The target is an HPF/RaiA family ribosome-associated protein from Neiella, and the sequence used may be just one domain of it. The site spans a strand near its N-terminus, the following loop, part of a helix and a neighboring strand rich in basic residues.

Target sequence: MLIVLQSAGAPLTPSLEDYIRRRINFSLARFSNEVRKIKVRVSDTAGAGGSYVKRCLIKVSLKNNADVTIEDVQDKAVLAVDRAAHRAKKTLLRRLTQRRRKNRFQGSRFSHSAA

The binder is a 126-residue nanobody, starting from: QVQLQESGGGLVQAGGSLRLSCAASGNISSIKGMGWYRQAPGKERELVASITRDGRTNYADSVKGRFTISRDNAKNTVYLQMNSLKPEDTAVYYCAATKWYTTGSGWFEPEDMDYWGQGTQVTVSS

Predicted complex (target, then binder):
Amino acid sequence: MLIVLQSAGAPLTPSLEDYIRRRINFSLARFSNEVRKIKVRVSDTAGAGGSYVKRCLIKVSLKNNADVTIEDVQDKAVLAVDRAAHRAKKTLLRRLTQRRRKNRFQGSRFSHSAA
Amino acid sequence: QVQLQESGGGLVQAGGSLRLSCAASGNISSIKGMGWYRQAPGKERELVASITRDGRTNYADSVKGRFTISRDNAKNTVYLQMNSLKPEDTAVYYCAATKWYTTGSGWFEPEDMDYWGQGTQVTVSS
């Protein structure tokens, strides 16, 4: 399972990189047959009162489905990663354990209820 | 703010060579990776080659062994040496740069890039 880790401002520390890889494998390796790539981004963002918090974005690229993107913001990077990985697992379970989806547009039907 | 300027495109016969250059200016210390992308008419923009700040390189399978990405830090310039050119290499070539550190091979998707050049046409005639 291909995992790409990215960070802004500074490289990930070796310990955080290792933690992220373990956490992603623990949560998502069961889906490896359906997953093309997992991208994890860690960065700082502004929190309430101007203090910095940690943002974790997980993008799961699927072989035969739309991508899953989860974003979580916490005081600590480890917690943001944990929460995002958990939410990604829940989303993948819902998406990938549903019955085989019939044609998305059932006979090429087009909806434009907003138009 | 970072500006990227491509040069070196043009018309070349199949089997020939071209060298593309991408000069970076502005806040170049923020750049953590650069790459070359290409887009042929009617096709999606695709990675050709990329290089990280620490020198890791990555290539599309279709260009491995024919193209070489390199960097001259003194000139803040990235090069793409293109050898054994084929008509299917015809495209607009774009230089791009990212602020993101990345692990592994240094593969960058187009969405990972924060700055783009305006592009240079490469045309390979049979």

All structures and binding changes here are a model's predictions, not observations. Numbering runs sequentially along each chain, without an antibody scheme. The binder initially meets the target through CDR3, with residues 100 to 103 along the target's Leu5 to Pro11, and Glu109, Glu111 and Asp112 facing the basic residues.

Round 1 tries Y101L, which is predicted to weaken binding. The backbone hydrogen bond to target Ser7 survives, but leucine touches only Ala10 and Pro11 of the target loop, whereas tyrosine also reaches Gly9. The ring probably covers this loop better.

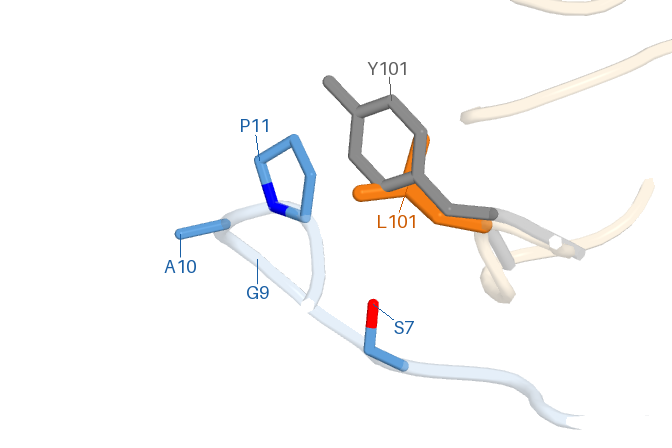
Y101L beside target Ser7, Gly9, Ala10 and Pro11, with the old side chain gray, the new one orange and target residues blue. Here and below, any dashes link polar atoms that lie close in one sampled model; the text goes by what most predictions agree on, which may be fewer bonds.

In round 2, T102V is expected to hurt. Valine rests against target Gln6 as threonine does, but the binder's Thr103 loses a hydrogen bond to the backbone of target Leu5. Removing the hydroxyl may subtly shift the loop.

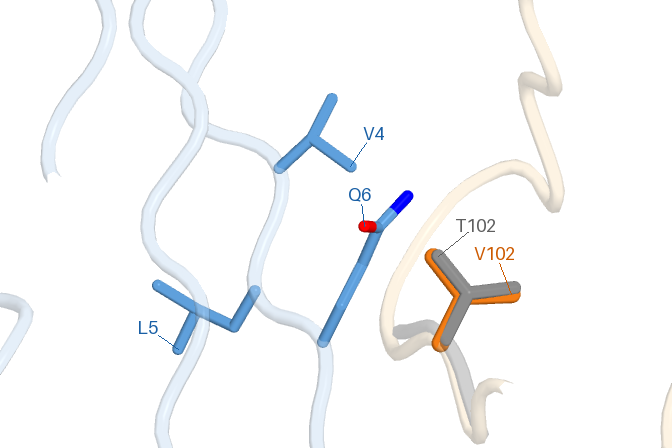
T102V with target Val4, Leu5 and Gln6.

Round 3 makes E111K, and the predicted effect is negative. Glutamate forms salt bridges with target Lys39 and Lys59. Lysine loses both and puts positive charge near Lys59, likely turning attraction into repulsion.

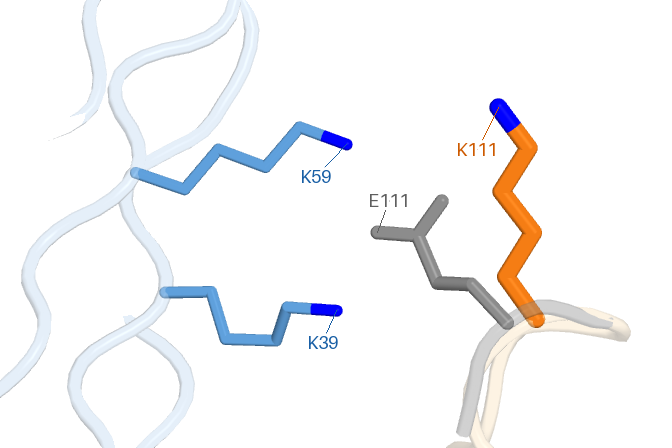
E111K with target Lys39 and Lys59.

Y101D/D112N, in round 4, is predicted to bind far worse. The model cannot place this variant reliably. The pair removes both the ring on the target loop and the charge that pairs with target Lys39 and Arg41, so either could be responsible.

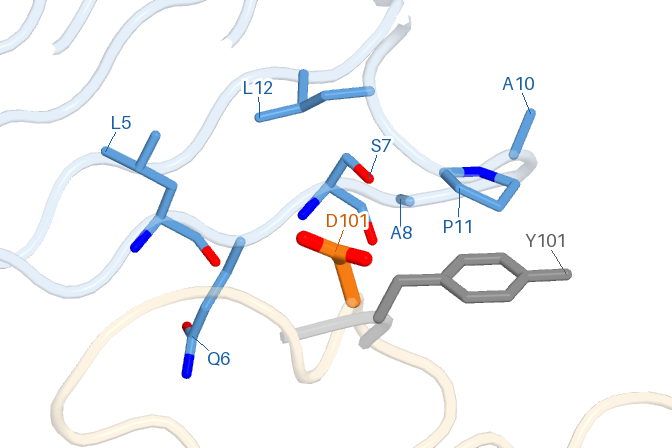
Y101D near target Leu5 to Ala8 and Ala10 to Leu12, with the variant laid onto the earlier design's pose.

Round 5 brings K32N/T103Y, which is predicted to strengthen binding and becomes the current lead. Thr103's side chain hydrogen-bonds to target Arg21 and the Leu5 backbone. Tyrosine gives up those bonds but keeps the main-chain pairing with Leu5. It lies against target Leu5, Gln6, Ser7, Leu12 and Glu17, and hydrogen-bonds to Ser7 and the Leu12 backbone.

This broader fit between strand and helix plausibly outweighs the binder's Tyr101 losing its loop packing. In CDR1, position 32 goes from no stable contact to grazing target Ser7 and Gly9, and its share is not isolated.

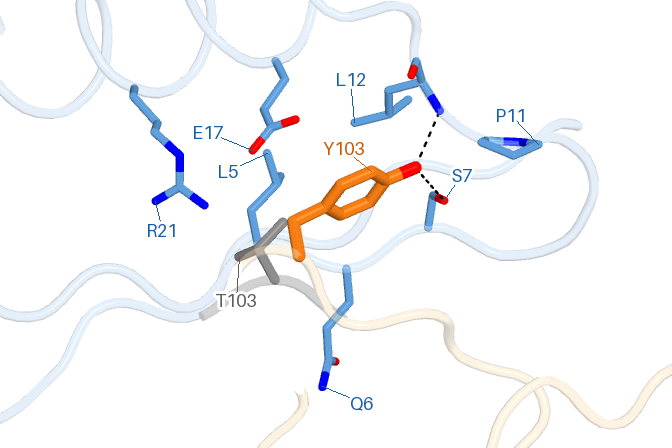
T103Y among target Leu5, Gln6, Ser7, Leu12, Glu17 and Arg21.

Round 6, Y103F/E109N/D112L, is expected to give a much weaker binder. Phenylalanine retains the ring's packing but lacks the hydroxyl for hydrogen bonds to target Ser7 and Leu12. Asn109 drops the salt bridge to target Lys37, and Leu112 trades those to Lys39 and Arg41 for packing on Val4 and Gln6. The binder's Glu111 loses its bridges too, so no single loss can be blamed.

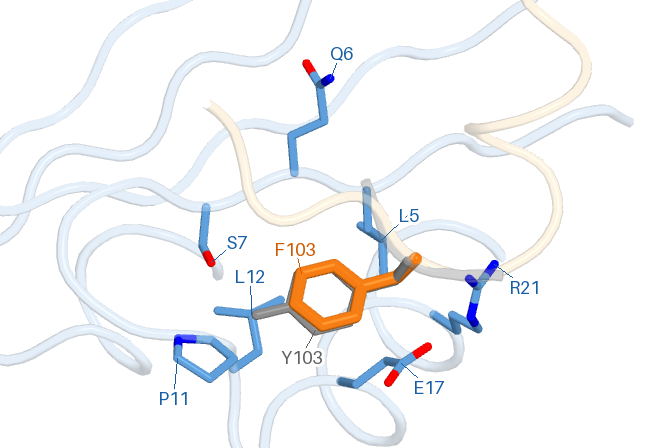
Y103F among target Leu5, Ser7, Pro11, Leu12 and Glu17.

W100L, in round 7, is predicted to bind better and is carried forward. Tryptophan covers target Gln6, Ser7, Ala8, Arg41 and Ser43, while leucine touches only Ala8 and Arg41. The binder's Tyr101, however, regains target Ala10 and Pro11, so the smaller neighbor may let it settle onto the loop.

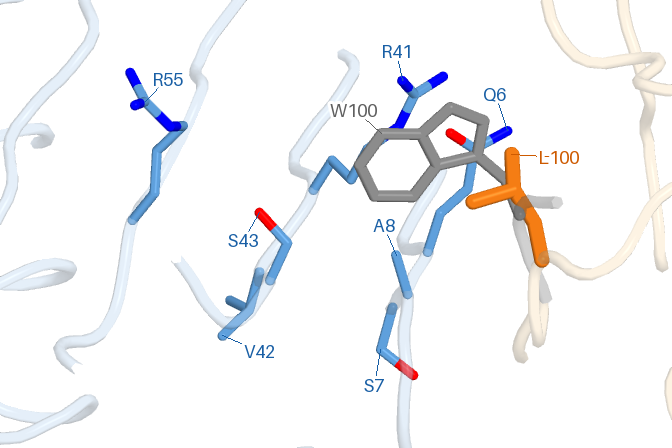
W100L with target Gln6, Ser7, Ala8, Arg41 and Ser43.

For T102N/Y103D in round 8, the predicted effect is strongly negative. Position 102 only skims the target strand before and after. Asp103 gains a salt bridge with target Arg21 and a bond to the Leu5 backbone, but loses tyrosine's side-chain hydrogen bonds and most of its packing. An ion pair seems a poor substitute for the ring.

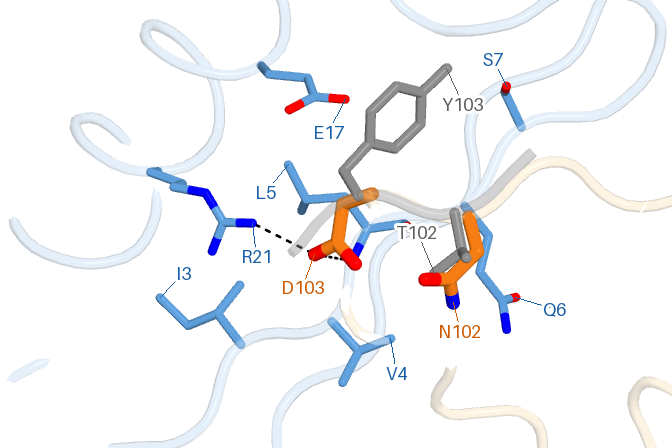
T102N/Y103D with target Val4 to Ser7, Glu17 and Arg21.

Round 9 tests Y101K, with predicted binding about unchanged, and the current lead stays. Lysine keeps the backbone bond to target Ser7 and the contact with Pro11, though not Ala10. The binder's Tyr103 adds a backbone hydrogen bond to target Arg21. Lysine's long carbon chain may stand in for part of the ring.

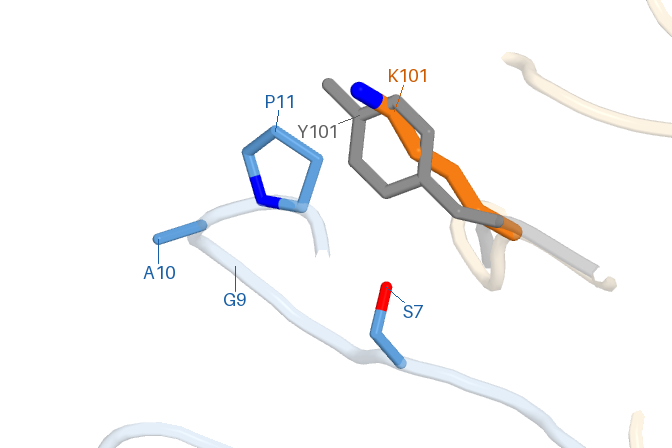
Y101K with target Ser7, Gly9, Ala10 and Pro11.

In round 10, Y103E is predicted to weaken binding sharply. No dependable pose emerges, but as a single replacement it shows how much the model relies on this tyrosine. Glutamate cannot reproduce the ring's packing and may be repelled by target Glu17.

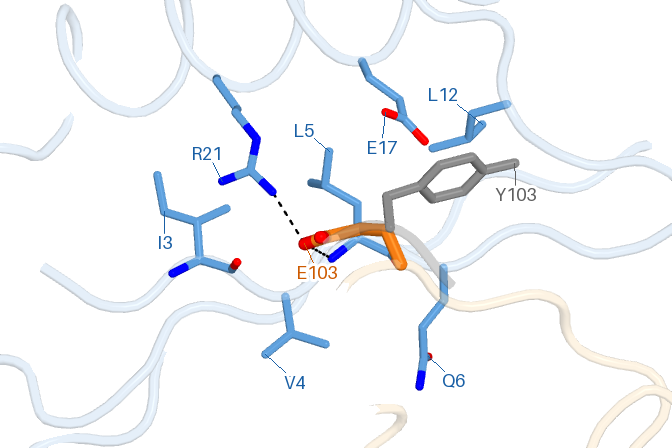
Y103E with target Leu5, Gln6, Leu12, Glu17 and Arg21.

L100Y, in round 11, is expected to hurt badly. Tyrosine adds target Gln6 and Ser7 to leucine's contacts, while the binder's Tyr101 loses target Ala10. These changes do not explain so large a drop, and touching more residues is evidently no guarantee.

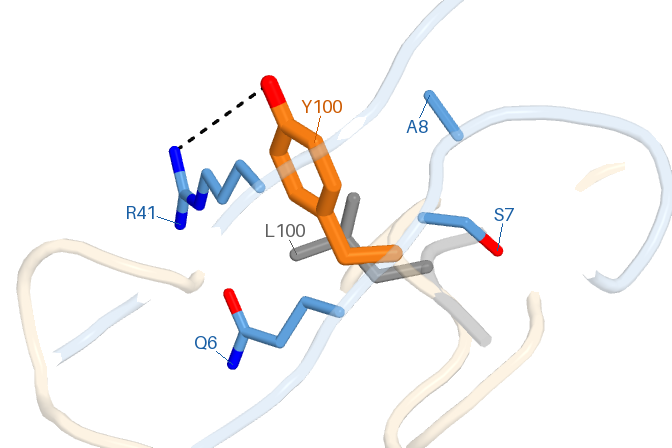
L100Y with target Gln6, Ser7, Ala8 and Arg41.

Round 12 combines Y101G/Y103I and is predicted to bind much worse. The binder's placement becomes uncertain. Both rings are gone, with glycine adding flexibility and isoleucine offering no hydroxyl for target Ser7 or Leu12, but their effects cannot be separated.

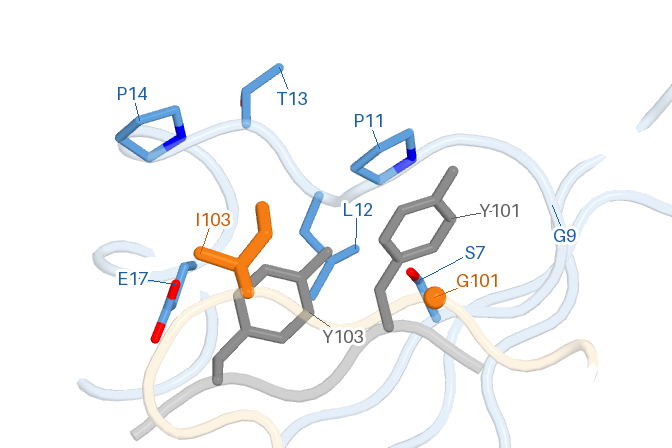
Y101G/Y103I with target Ser7, Gly9, Pro11, Leu12 and Glu17.

With L100M/Y101V in round 13, the predicted effect is negative. Methionine keeps target Arg41 and exchanges Ala8 for Gln6. Valine holds the backbone bond to target Ser7 but loses Ala10 and Pro11, perhaps because it is too short.

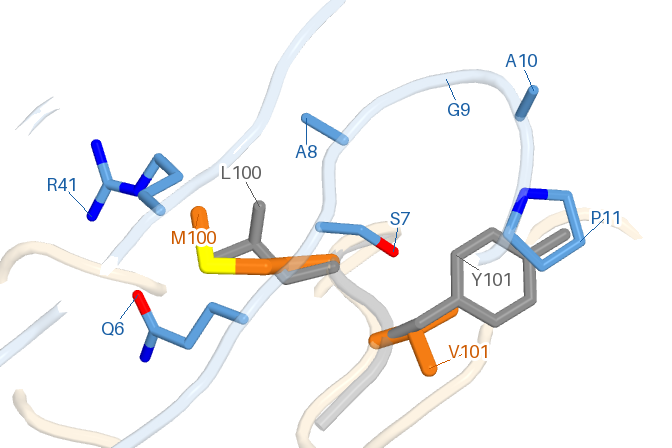
L100M/Y101V with target Gln6 to Pro11 and Arg41.

Round 14 tries L100E, expected to be a far weaker binder. Glutamate gives up target Ala8 and forms a salt bridge with Arg41, while the binder's Asp112 loses its own bridge to that arginine. The two acids appear to compete for one partner.

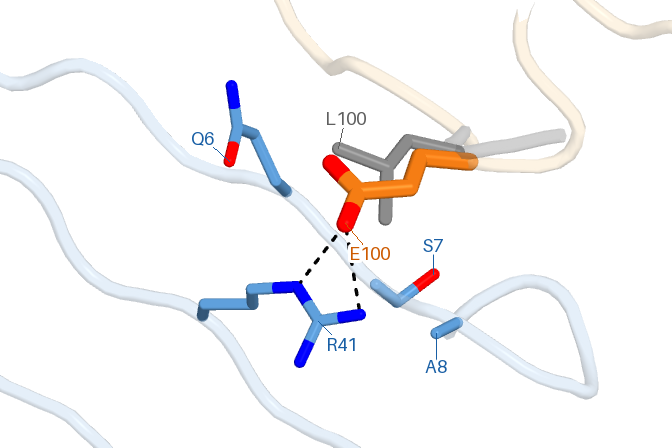
L100E with target Gln6, Ser7, Ala8 and Arg41.

In round 15, L100T/Y103R/G104P is predicted to weaken binding greatly. Thr100 hydrogen-bonds to target Arg41, and again the binder's Asp112 loses that partner. Arg103 pairs with target Glu17 but forfeits the ring's packing and hydroxyl bonds. Position 104 shifts from brushing target Arg21 to resting on Val4. New binder contacts with target Gly9 apparently do not compensate.

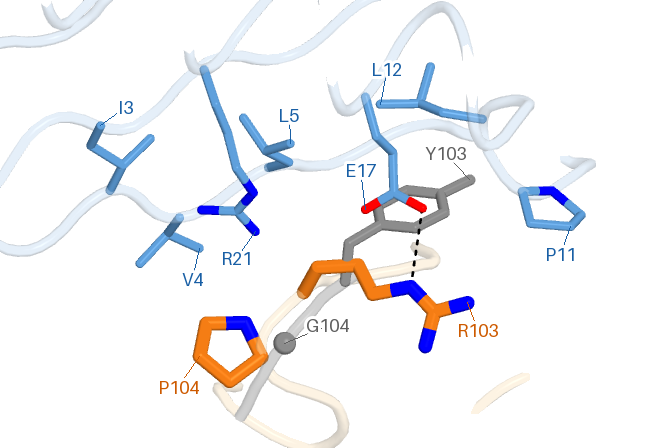
Y103R/G104P with target Val4, Leu5, Leu12, Glu17 and Arg21.

Y103A/G104F, in round 16, is expected to hurt substantially. Alanine still touches target Leu5 and Glu17 but loses Gln6, Ser7 and Leu12. Phe104 leans on target Arg21, which glycine only grazes, yet a ring one position along does not seem to replace the tyrosine.

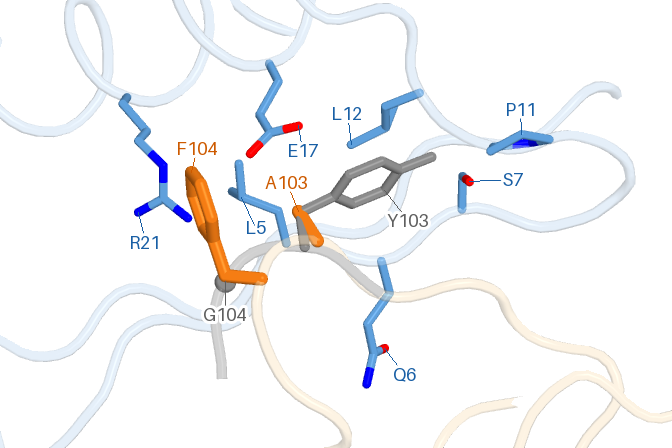
Y103A/G104F with target Leu5, Ser7, Leu12, Glu17 and Arg21.

Round 17 makes Y101D/T102V/W107F, which is predicted to bind worse. Asp101 keeps the backbone bond to target Ser7 but leaves Ala10 and Pro11 uncovered, a plausible cost. Position 102 remains in light contact, and Phe107 sits against target Val4, which tryptophan only brushes.

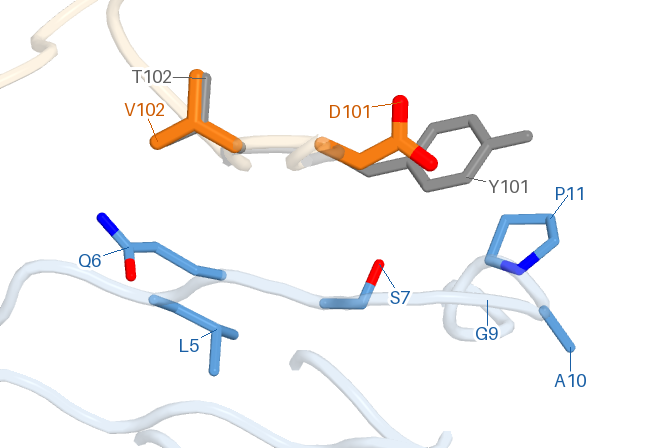
Y101D/T102V with target Leu5 to Ser7 and Gly9 to Pro11.

Round 18 tries T98S/L100W/F108Y, which is predicted to strengthen binding and becomes the current lead. Trp100 again spans target Gln6, Ser7, Ala8, Arg41 and Ser43, and the binder's Thr102 now packs against and hydrogen-bonds to Gln6. The binder's Tyr101 loses its loop packing, and Glu111 takes over target Lys37 from Glu109.

Positions 98 and 108 have no stable target contact before or after. Since leucine was favored over tryptophan in round 7, these two replacements may reshape CDR3 to suit the larger ring, though neither is tested alone.

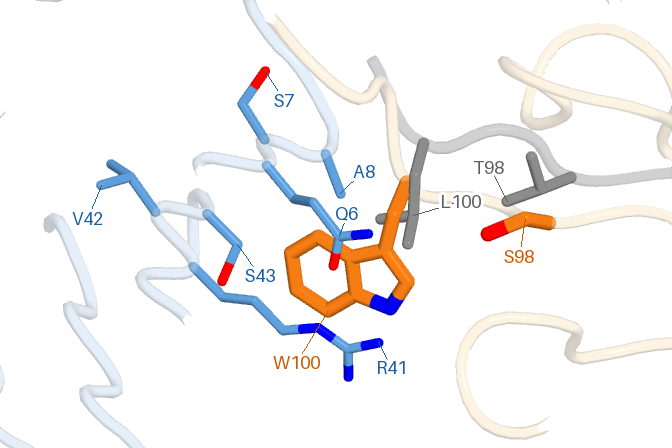
T98S/L100W with target Gln6, Ser7, Ala8, Arg41 and Ser43.

This design is the best overall. It carries K32N/T98S/T103Y/F108Y, has a confidently modelled interface and is predicted to bind far better than the start.

Final sequence: QVQLQESGGGLVQAGGSLRLSCAASGNISSINGMGWYRQAPGKERELVASITRDGRTNYADSVKGRFTISRDNAKNTVYLQMNSLKPEDTAVYYCAASKWYTYGSGWYEPEDMDYWGQGTQVTVSS

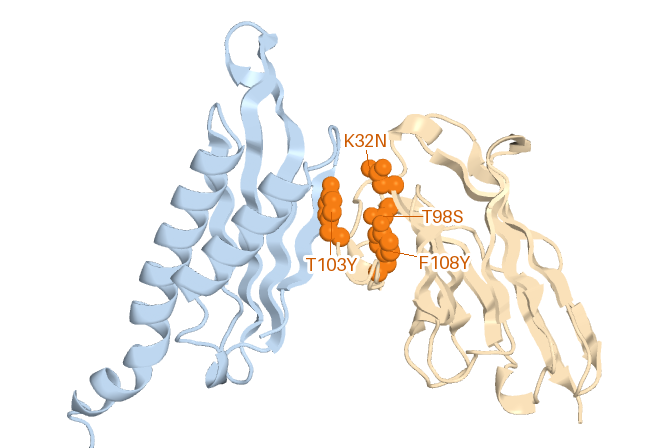
The final complex, with the target pale blue, the binder pale orange and side chains that differ from the start as orange spheres.

The predictions favor a CDR3 that pairs its backbone with target Leu5 and Ser7 through positions 103 and 101. Position 103 wants tyrosine, packed between strand and helix and hydrogen-bonded to target Ser7 and Leu12. Position 101 suits tyrosine or lysine, and 102 favors threonine beside target Gln6. Position 100 prefers leucine or tryptophan against target Ala8 and Arg41, depending on the surrounding loop. Acids at 111 and 112 match target Lys37, Lys39 and Arg41.

The predictions argue against trading the ring at 103 for a charged or small side chain, shortening 101, placing tyrosine or glutamate at 100, and reversing or stripping the charge that faces the target's basic patch.